The target was a DUF1059 domain-containing protein from Planctomycetota.

Target sequence: MSKEQKLIYSAYCKDCDKDISSSVDSDEALTPALEHSKKHGHELVFGMPVHWIDDPKDEEMPEHVAFCKVCRKNIAKSTNKDAVLMKAMKHCENTKHDLAYGVVVKID

Starting binder sequence: SRRYFVVTEYKDGKIRARKEGDRVILTSDDGVVTLILEFKGDMLFVRLVRTEPLDDEVEAEVRRMFANVGESPELSAAVLAQ

Every structure and binding outcome described here was computed, and none was measured.

## Step 1: F39Y, D42G

The starting binder was the first baseline, the design to beat. Its F39 packed against target V50, W52 and I107, and its D42 formed a backbone hydrogen bond with V50. The swaps F39Y and D42G were predicted to be strongly unfavorable for binding. No reliable pose emerged, leaving the cause unclear, although a hydroxyl may suit that hydrophobic patch poorly and glycine can loosen a loop. The baseline stood.

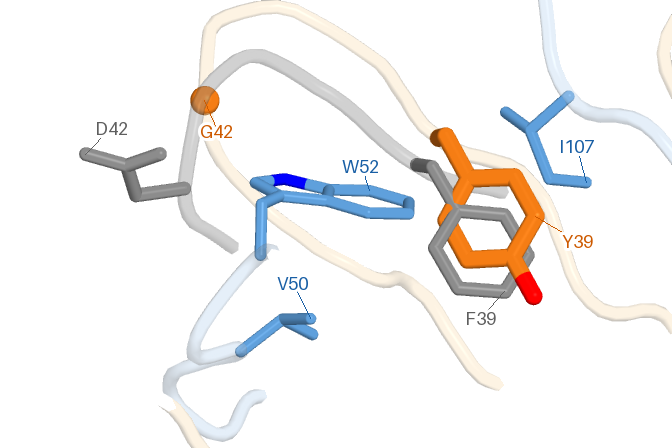
F39Y and D42G laid onto the earlier pose, with old side chains gray, new ones orange and target V50, W52 and I107 blue. Throughout, dashed lines are the polar contacts of just the one model drawn; some don't hold up in repeat predictions, and the text doesn't count them.

## Step 2: F5Y, F39Y

Here F39Y was paired with F5Y, in the binder's first strand, where F5 lay against target V65, A100, Y101 and G102. Relative to the baseline, the pair was predicted to bind far worse. Again the complex could not be modelled with confidence. Each swap added a hydroxyl, which is costly to bury without a partner, but neither could be blamed alone. Both were dropped.

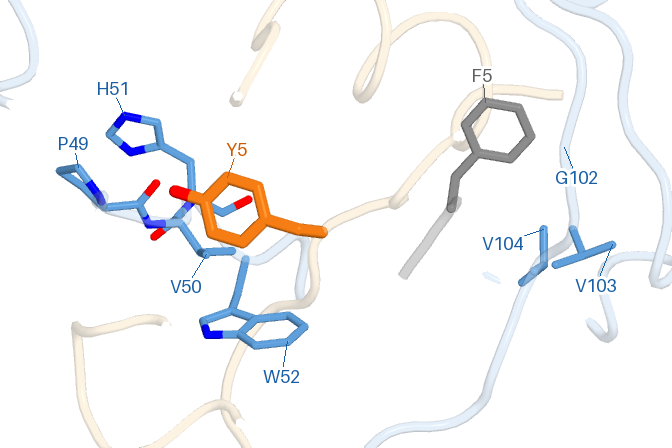
F5Y laid onto the earlier pose, with target P49 to W52 and G102 to V104.

## Step 3: Y4F, P73A, A78E

Binder Y4 touched target V50 and W52 and paired its backbone with V105. In the binder's helix, P73 rested on target M48 and A78 on F67. What Y4F, P73A and A78E produced was tighter predicted binding. F4 kept the backbone pairing and packed on V50 and I107, A73 only grazed the target, and E78 added a salt bridge to target R72. A less polar ring, a more regular helix and the charge pair may each have helped. All three swaps entered the baseline.

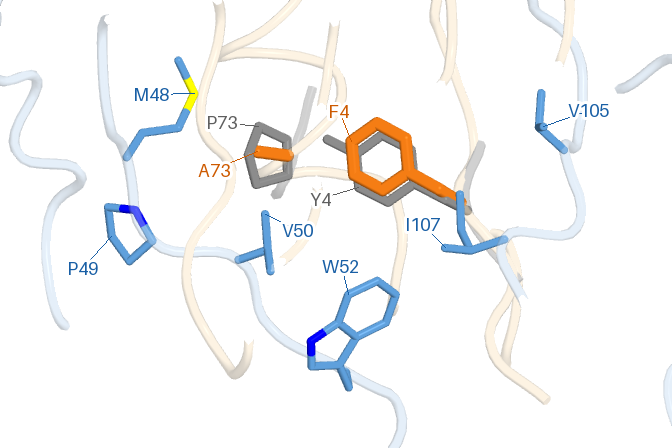
Y4F and P73A with target M48, P49, V50, W52, V105 and I107.

## Step 4: S1R, D42F

Binder S1 brushed target K106 and D108, while D42 still bonded to V50 through its backbone. With S1R and D42F, affinity was expected to hold about steady. R1 found no lasting partner, and F42 kept the backbone bond while adding contact with target W52. Position 42 apparently did not need its acidic side chain. The baseline was retained.

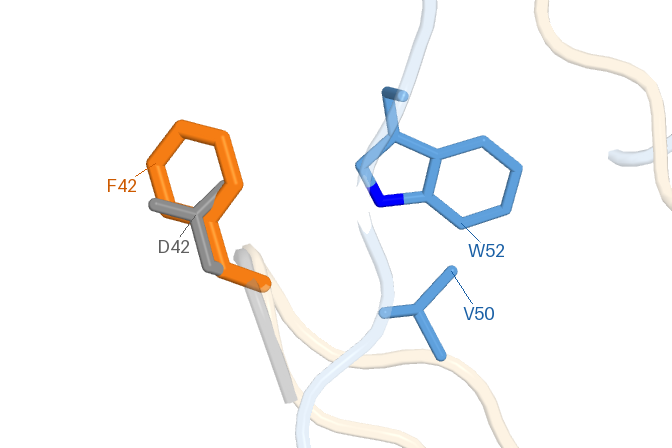
D42F with target V50 and W52.

## Step 5: F39Y, R50A, F66L

Binder F39 now lay on target W52 and I107, R50 hydrogen-bonded to target S37, and F66 covered target L30 and F46. The combination of F39Y, R50A and F66L was computed to be unfavorable. Y39 and L66 kept the same partners, but A50 lost its hold on the target. The missing hydrogen bonds, or thinner packing from leucine, could have been responsible. The swaps were discarded.

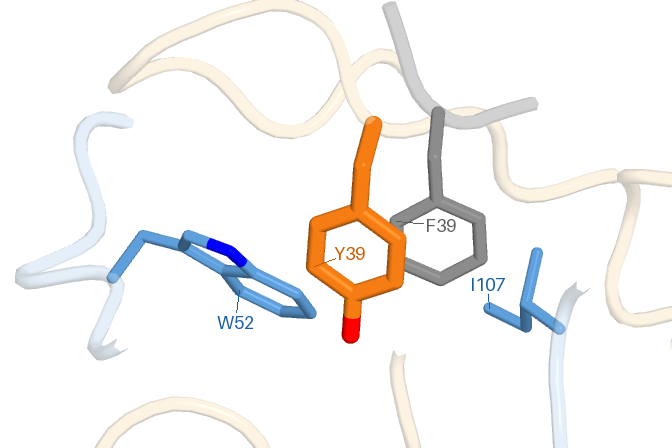
F39Y with target W52 and I107.

## Step 6: T8W, R63Y, Q82Y

Binder T8 paired with the backbone of target Y101. R63 formed a salt bridge with target D27, hydrogen-bonded to T31 and lay across L30 and L34, while Q82 bonded to target R72, N74 and K77. Against the baseline, T8W, R63Y and Q82Y were predicted to bind much worse. The pose shifted: W8 gained packing but lost its backbone pairing, Y63 gave up D27 and T31, and Y82 disengaged. Aromatic bulk seemed a poor substitute for these polar links, and none of it was kept.

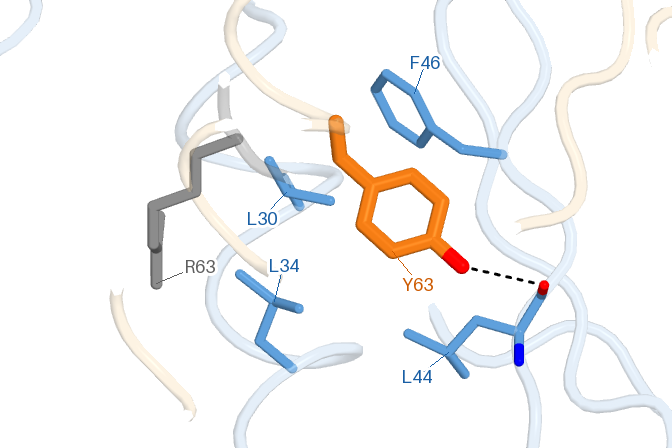
R63Y with target L30, L34, L44 and F46, the old binder laid onto the new pose.

## Step 7: R3Y, G41N, L44H

Binder R3 touched target E59, V104 and K106, the backbone of G41 bonded to target W52, and binder L44 paired with M48 and packed on M48 and V50. R3Y, G41N and L44H gave much weaker modelled binding. Y3 traded E59 for target P56 and M61, N41 lost W52, and H44 kept its partners. The loop may have needed glycine's flexibility, or the hydrophobic site may have disfavored polar histidine. The baseline stayed.

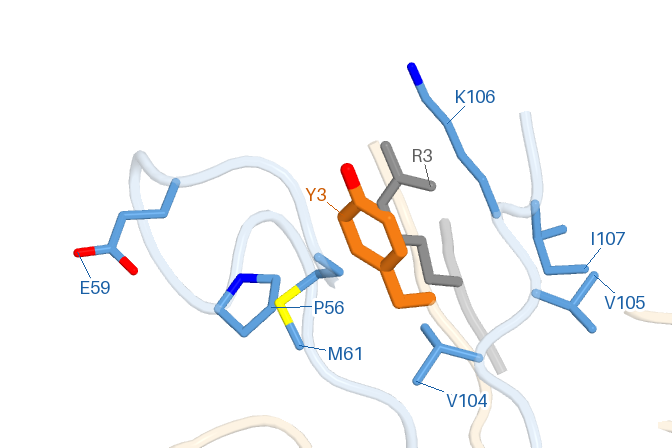
R3Y with target P56, E59, M61 and V104 to I107.

## Step 8: S1Y, V46F, R63N

Binder V46 paired with the backbone of target F46, S1 was barely engaged, and R63 spanned target D27, L30, T31 and L34. Carrying S1Y, V46F and R63N, the binder was expected to lose affinity sharply. Y1 remained peripheral and the new phenylalanine packed on target F46 and M48, but N63 only skimmed the leucines. As in step 6, the loss of arginine's charge and reach was a plausible cause, though not an isolated one. The variant was set aside.

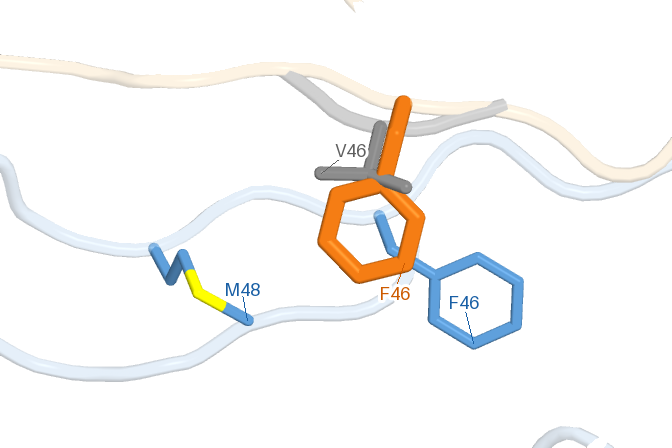
V46F with target F46 and M48.

## Step 9: F39M, R50S

The swaps F39M and R50S altered the binder's contact with target W52 and I107 and its hydrogen bond donor to S37. Their predicted effect was highly unfavorable. M39 still reached both partners, whereas S50 made no stable contact. Serine was presumably too short, and flexible methionine may have fitted the tryptophan less well than a flat ring. Neither was adopted.

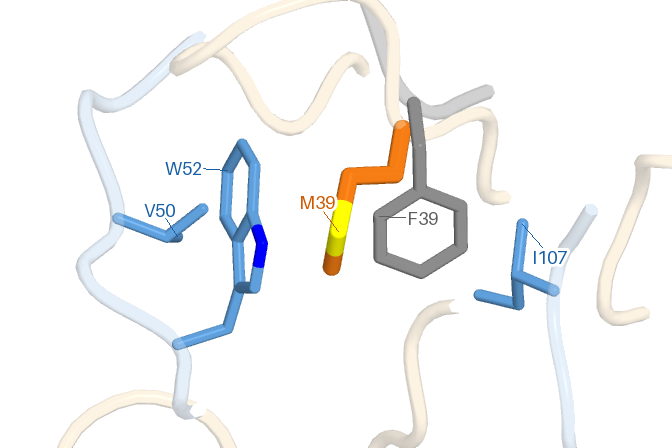
F39M with target V50, W52 and I107.

## Step 10: F4H, T8S

Binder F4 packed on target V50 and I107 and paired with V105, while T8 paired with Y101 and touched G102 and V103. Compared with the baseline, F4H and T8S were predicted to bind worse. Both backbone pairings vanished, H4 moved to target V104 and K106, and S8 barely made contact. Losing a hydrophobic ring and a strand-favoring threonine may have let the strand slip. The baseline was unchanged.

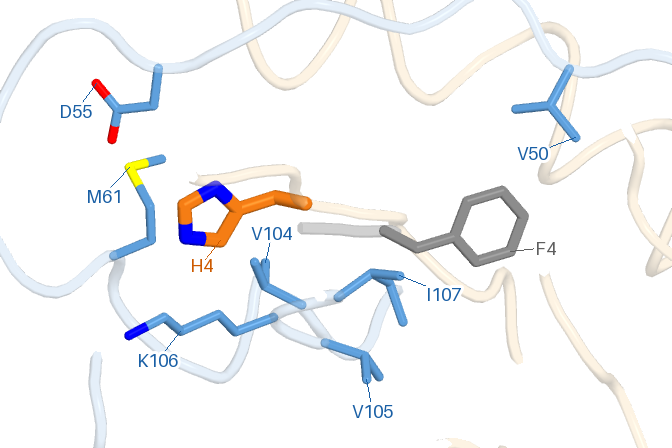
F4H with target V50, D55, M61 and V104 to I107.

## Step 11: F4I, R50Q

Next came F4I, at the binder's contact with target V50 and I107, and R50Q, at its link to S37. The computed result was weaker binding. I4 kept the V105 pairing and I107 but no longer reached V50, and Q50 merely brushed S37. Both replacements were probably too short for their sites, and both were dropped.

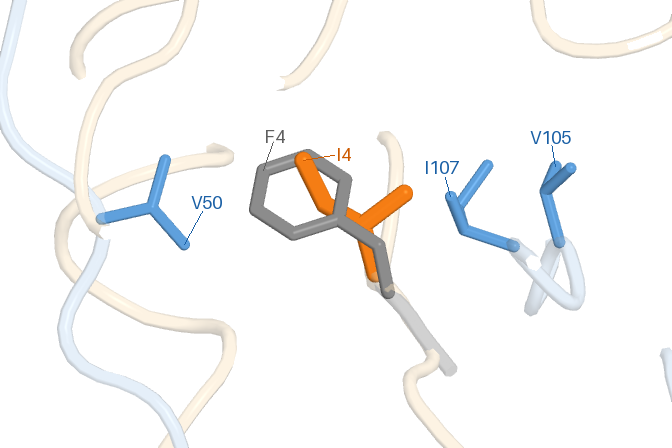
F4I with target V50, V105 and I107.

## Step 12: F39K, D42N, V62Y

Binder F39 sat on target W52 and I107, D42 bonded to the backbone of V50, and V62 packed on target L34. With F39K, D42N and V62Y, predicted affinity fell steeply. K39 and N42 kept those contacts, while Y62 left L34 and only grazed target L30. Likely costs were a charge on a hydrophobic patch and a ring too large for valine's place. The baseline held.

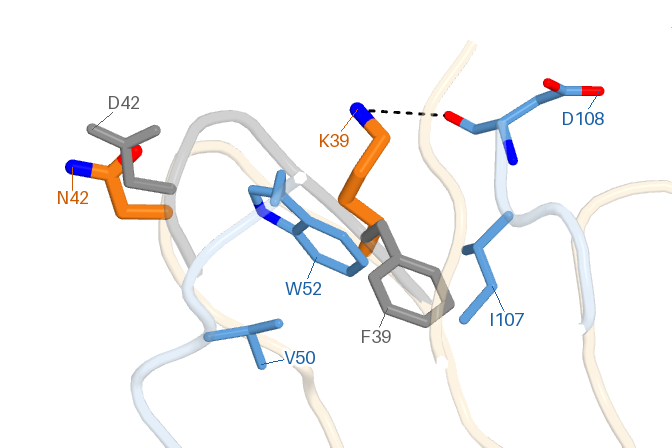
F39K and D42N with target V50, W52, I107 and D108.

## Step 13: R3E, F39L, L48N

Binder R3 lay near target E59 and K106, F39 covered W52 and I107, and L48 lightly touched target L34 and L44. R3E, F39L and L48N were modelled as very unfavorable. With no trustworthy pose, contacts could not explain the result. Asparagine is a poor strand former, and glutamate might have repelled E59 despite the nearby lysine. Nothing was carried forward.

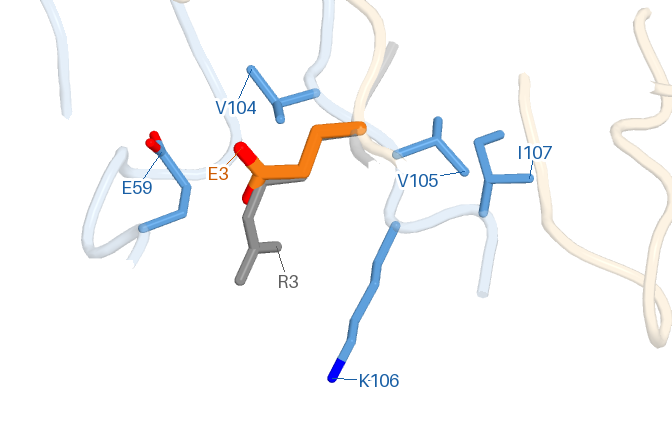
R3E laid onto the earlier pose, with target E59 and V104 to I107.

## Step 14: R2V, F45Q, F66K

Binder R2 packed on target W52 and I107, F45 on target V45 and G47, and F66 on target L30 and F46. Relative to the baseline, R2V, F45Q and F66K were predicted to bind far worse. No dependable pose was found. Replacing two interface rings with polar side chains probably removed much hydrophobic packing, and the variant was discarded.

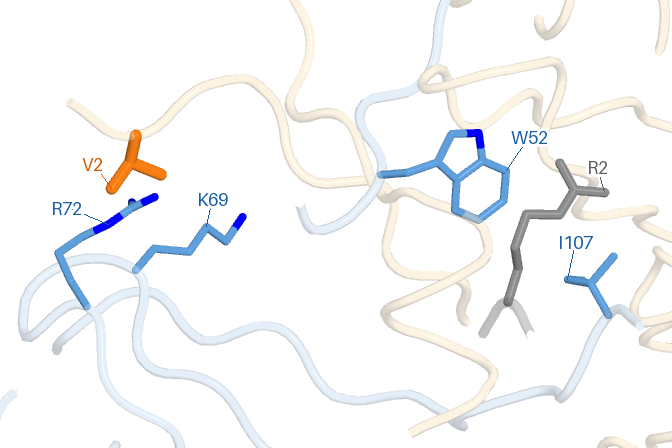
R2V laid onto the earlier pose, with target W52, K69, R72 and I107.

## Step 15: F39N, A73S, Q82E

Binder F39 met target W52 and I107, A73 skimmed M48, P49 and V50, and Q82 bonded to R72, N74 and K77. What F39N, A73S and Q82E produced was much weaker predicted binding. N39 gained a hydrogen bond to W52, S73 stayed marginal, and E82 held N74 but lost R72 and K77. The new bond perhaps could not repay the loss of an aromatic surface. The baseline remained.

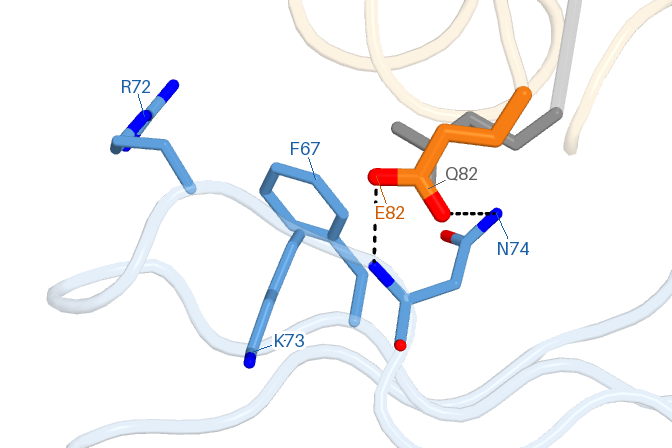
Q82E with target F67, R72, K73 and N74.

## Step 16: V49K, G70K

Binder V49, in the fifth strand, had no consistent partner, and G70, in the helix, barely reached target Y9 and M48. With V49K and G70K, affinity was expected to rise. K49 formed a salt bridge with target E43, and K70 packed on Y9. The first strand also slid by one residue, so that binder R3 took over R2's contacts with W52 and I107. The lysines plausibly helped by putting underused positions to work, though their shares could not be separated. Both joined the baseline.

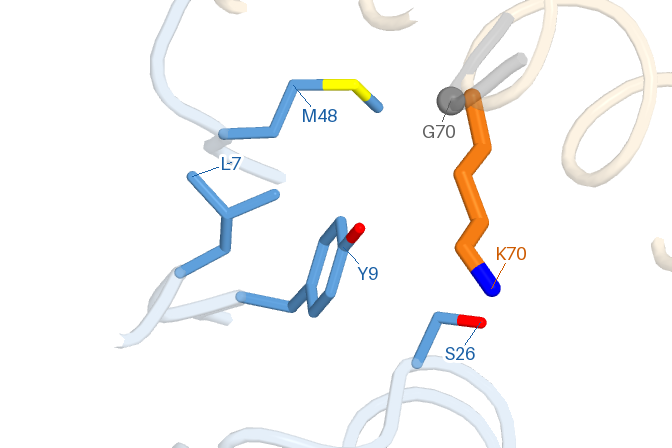
G70K with target L7, Y9, S26 and M48.

## Step 17: L44V, K70Y

Binder L44 paired with and packed on target M48, and K70 lay against Y9. The swaps L44V and K70Y were predicted to be unfavorable. V44 added contact with target V50 and Y70 with S26 and M48, while binder R3 and R63 lost some contacts. The local gains did not explain the decline, and the baseline was kept.

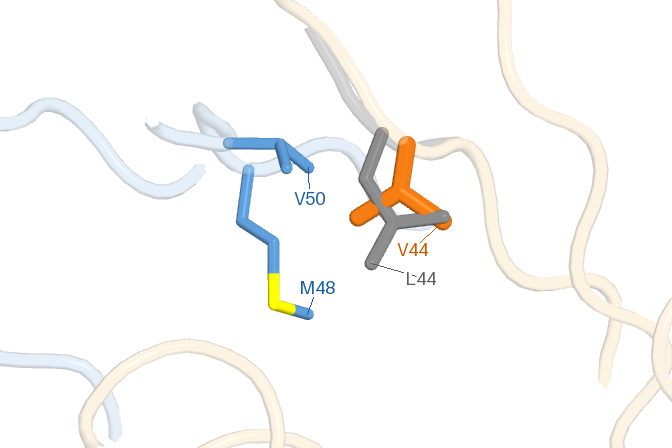
L44V with target M48 and V50.

## Step 18: L75P, L80I

Late in the binder's helix, L75 packed on target F67 and L80 on I53. Against the baseline, L75P and L80I were computed to bind worse. P75 still touched F67, and I80 moved to target V104. Proline lacks the backbone hydrogen that a helix uses for bonding, so it may have strained this segment. Neither swap was retained.

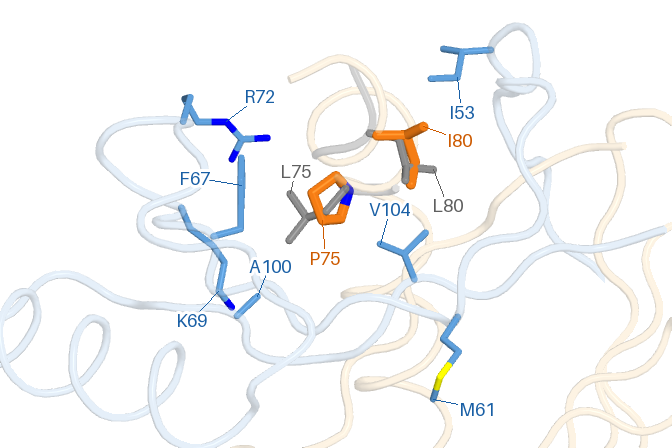
L80I and L75P with target I53, M61, F67, K69, R72, A100 and V104.

## Step 19: F39M, K49N, V79W

Binder F39 packed on target W52 and I107, K49 bridged to E43, and V79 fitted against V65 and F67. F39M, K49N and V79W gave far weaker predicted binding. M39 kept its partners, N49 lost the salt bridge, and W79 left F67 while reaching target M61 and V104. The lost charge pair, the missing ring at 39 and crowding by tryptophan were all possible causes. The baseline stood.

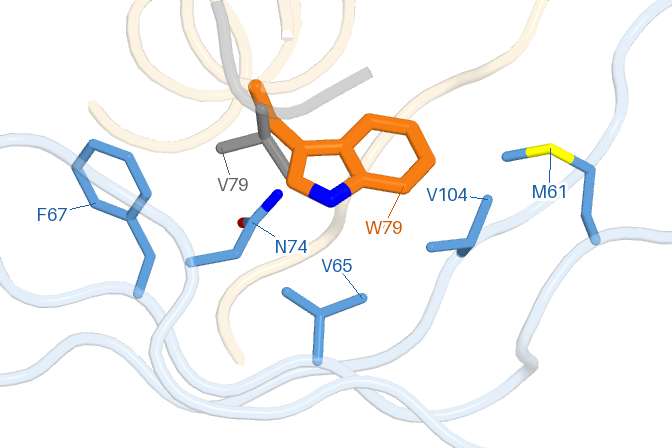
V79W with target M61, V65, F67, N74 and V104.

## The resulting design

The best design was that of step 16, carrying Y4F, V49K, G70K, P73A and A78E. Its interface was modelled with confidence, and it was predicted to bind better than the start.

Final binder sequence: SRRFFVVTEYKDGKIRARKEGDRVILTSDDGVVTLILEFKGDMLFVRLKRTEPLDDEVEAEVRRMFANVKESAELSAEVLAQ

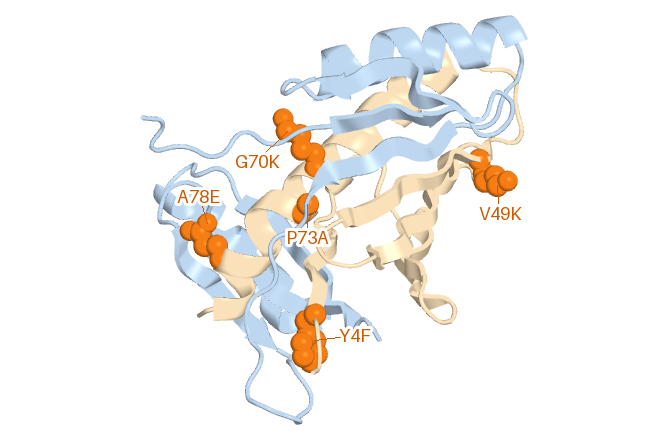
The final complex, with the target pale blue, the binder pale orange and side chains that differ from the start as orange spheres.

The predictions favored a binder that paired its backbone along two target segments, L44 to V50 and Y101 to I107, and covered the neighboring hydrophobic surface. That packing came from phenylalanines at binder positions 4, 5, 39, 45 and 66, and aliphatic residues at 44, 62, 75 and 79. Every variant that replaced F39, beside target W52 and I107, fared worse, although each also carried other swaps.

Around this core, the models favored long charged side chains on the binder: K49 for target E43, R50 for S37, R63 for D27 and T31, K70 for Y9, and E78 for R72. Glycine at 41 and glutamine at 82 were worth keeping, while positions 1 and 42 appeared more tolerant. The predictions argued against shortening those charged residues, putting polar groups on the hydrophobic patches, forcing large rings into positions 8, 62 or 79, and placing proline within the helix.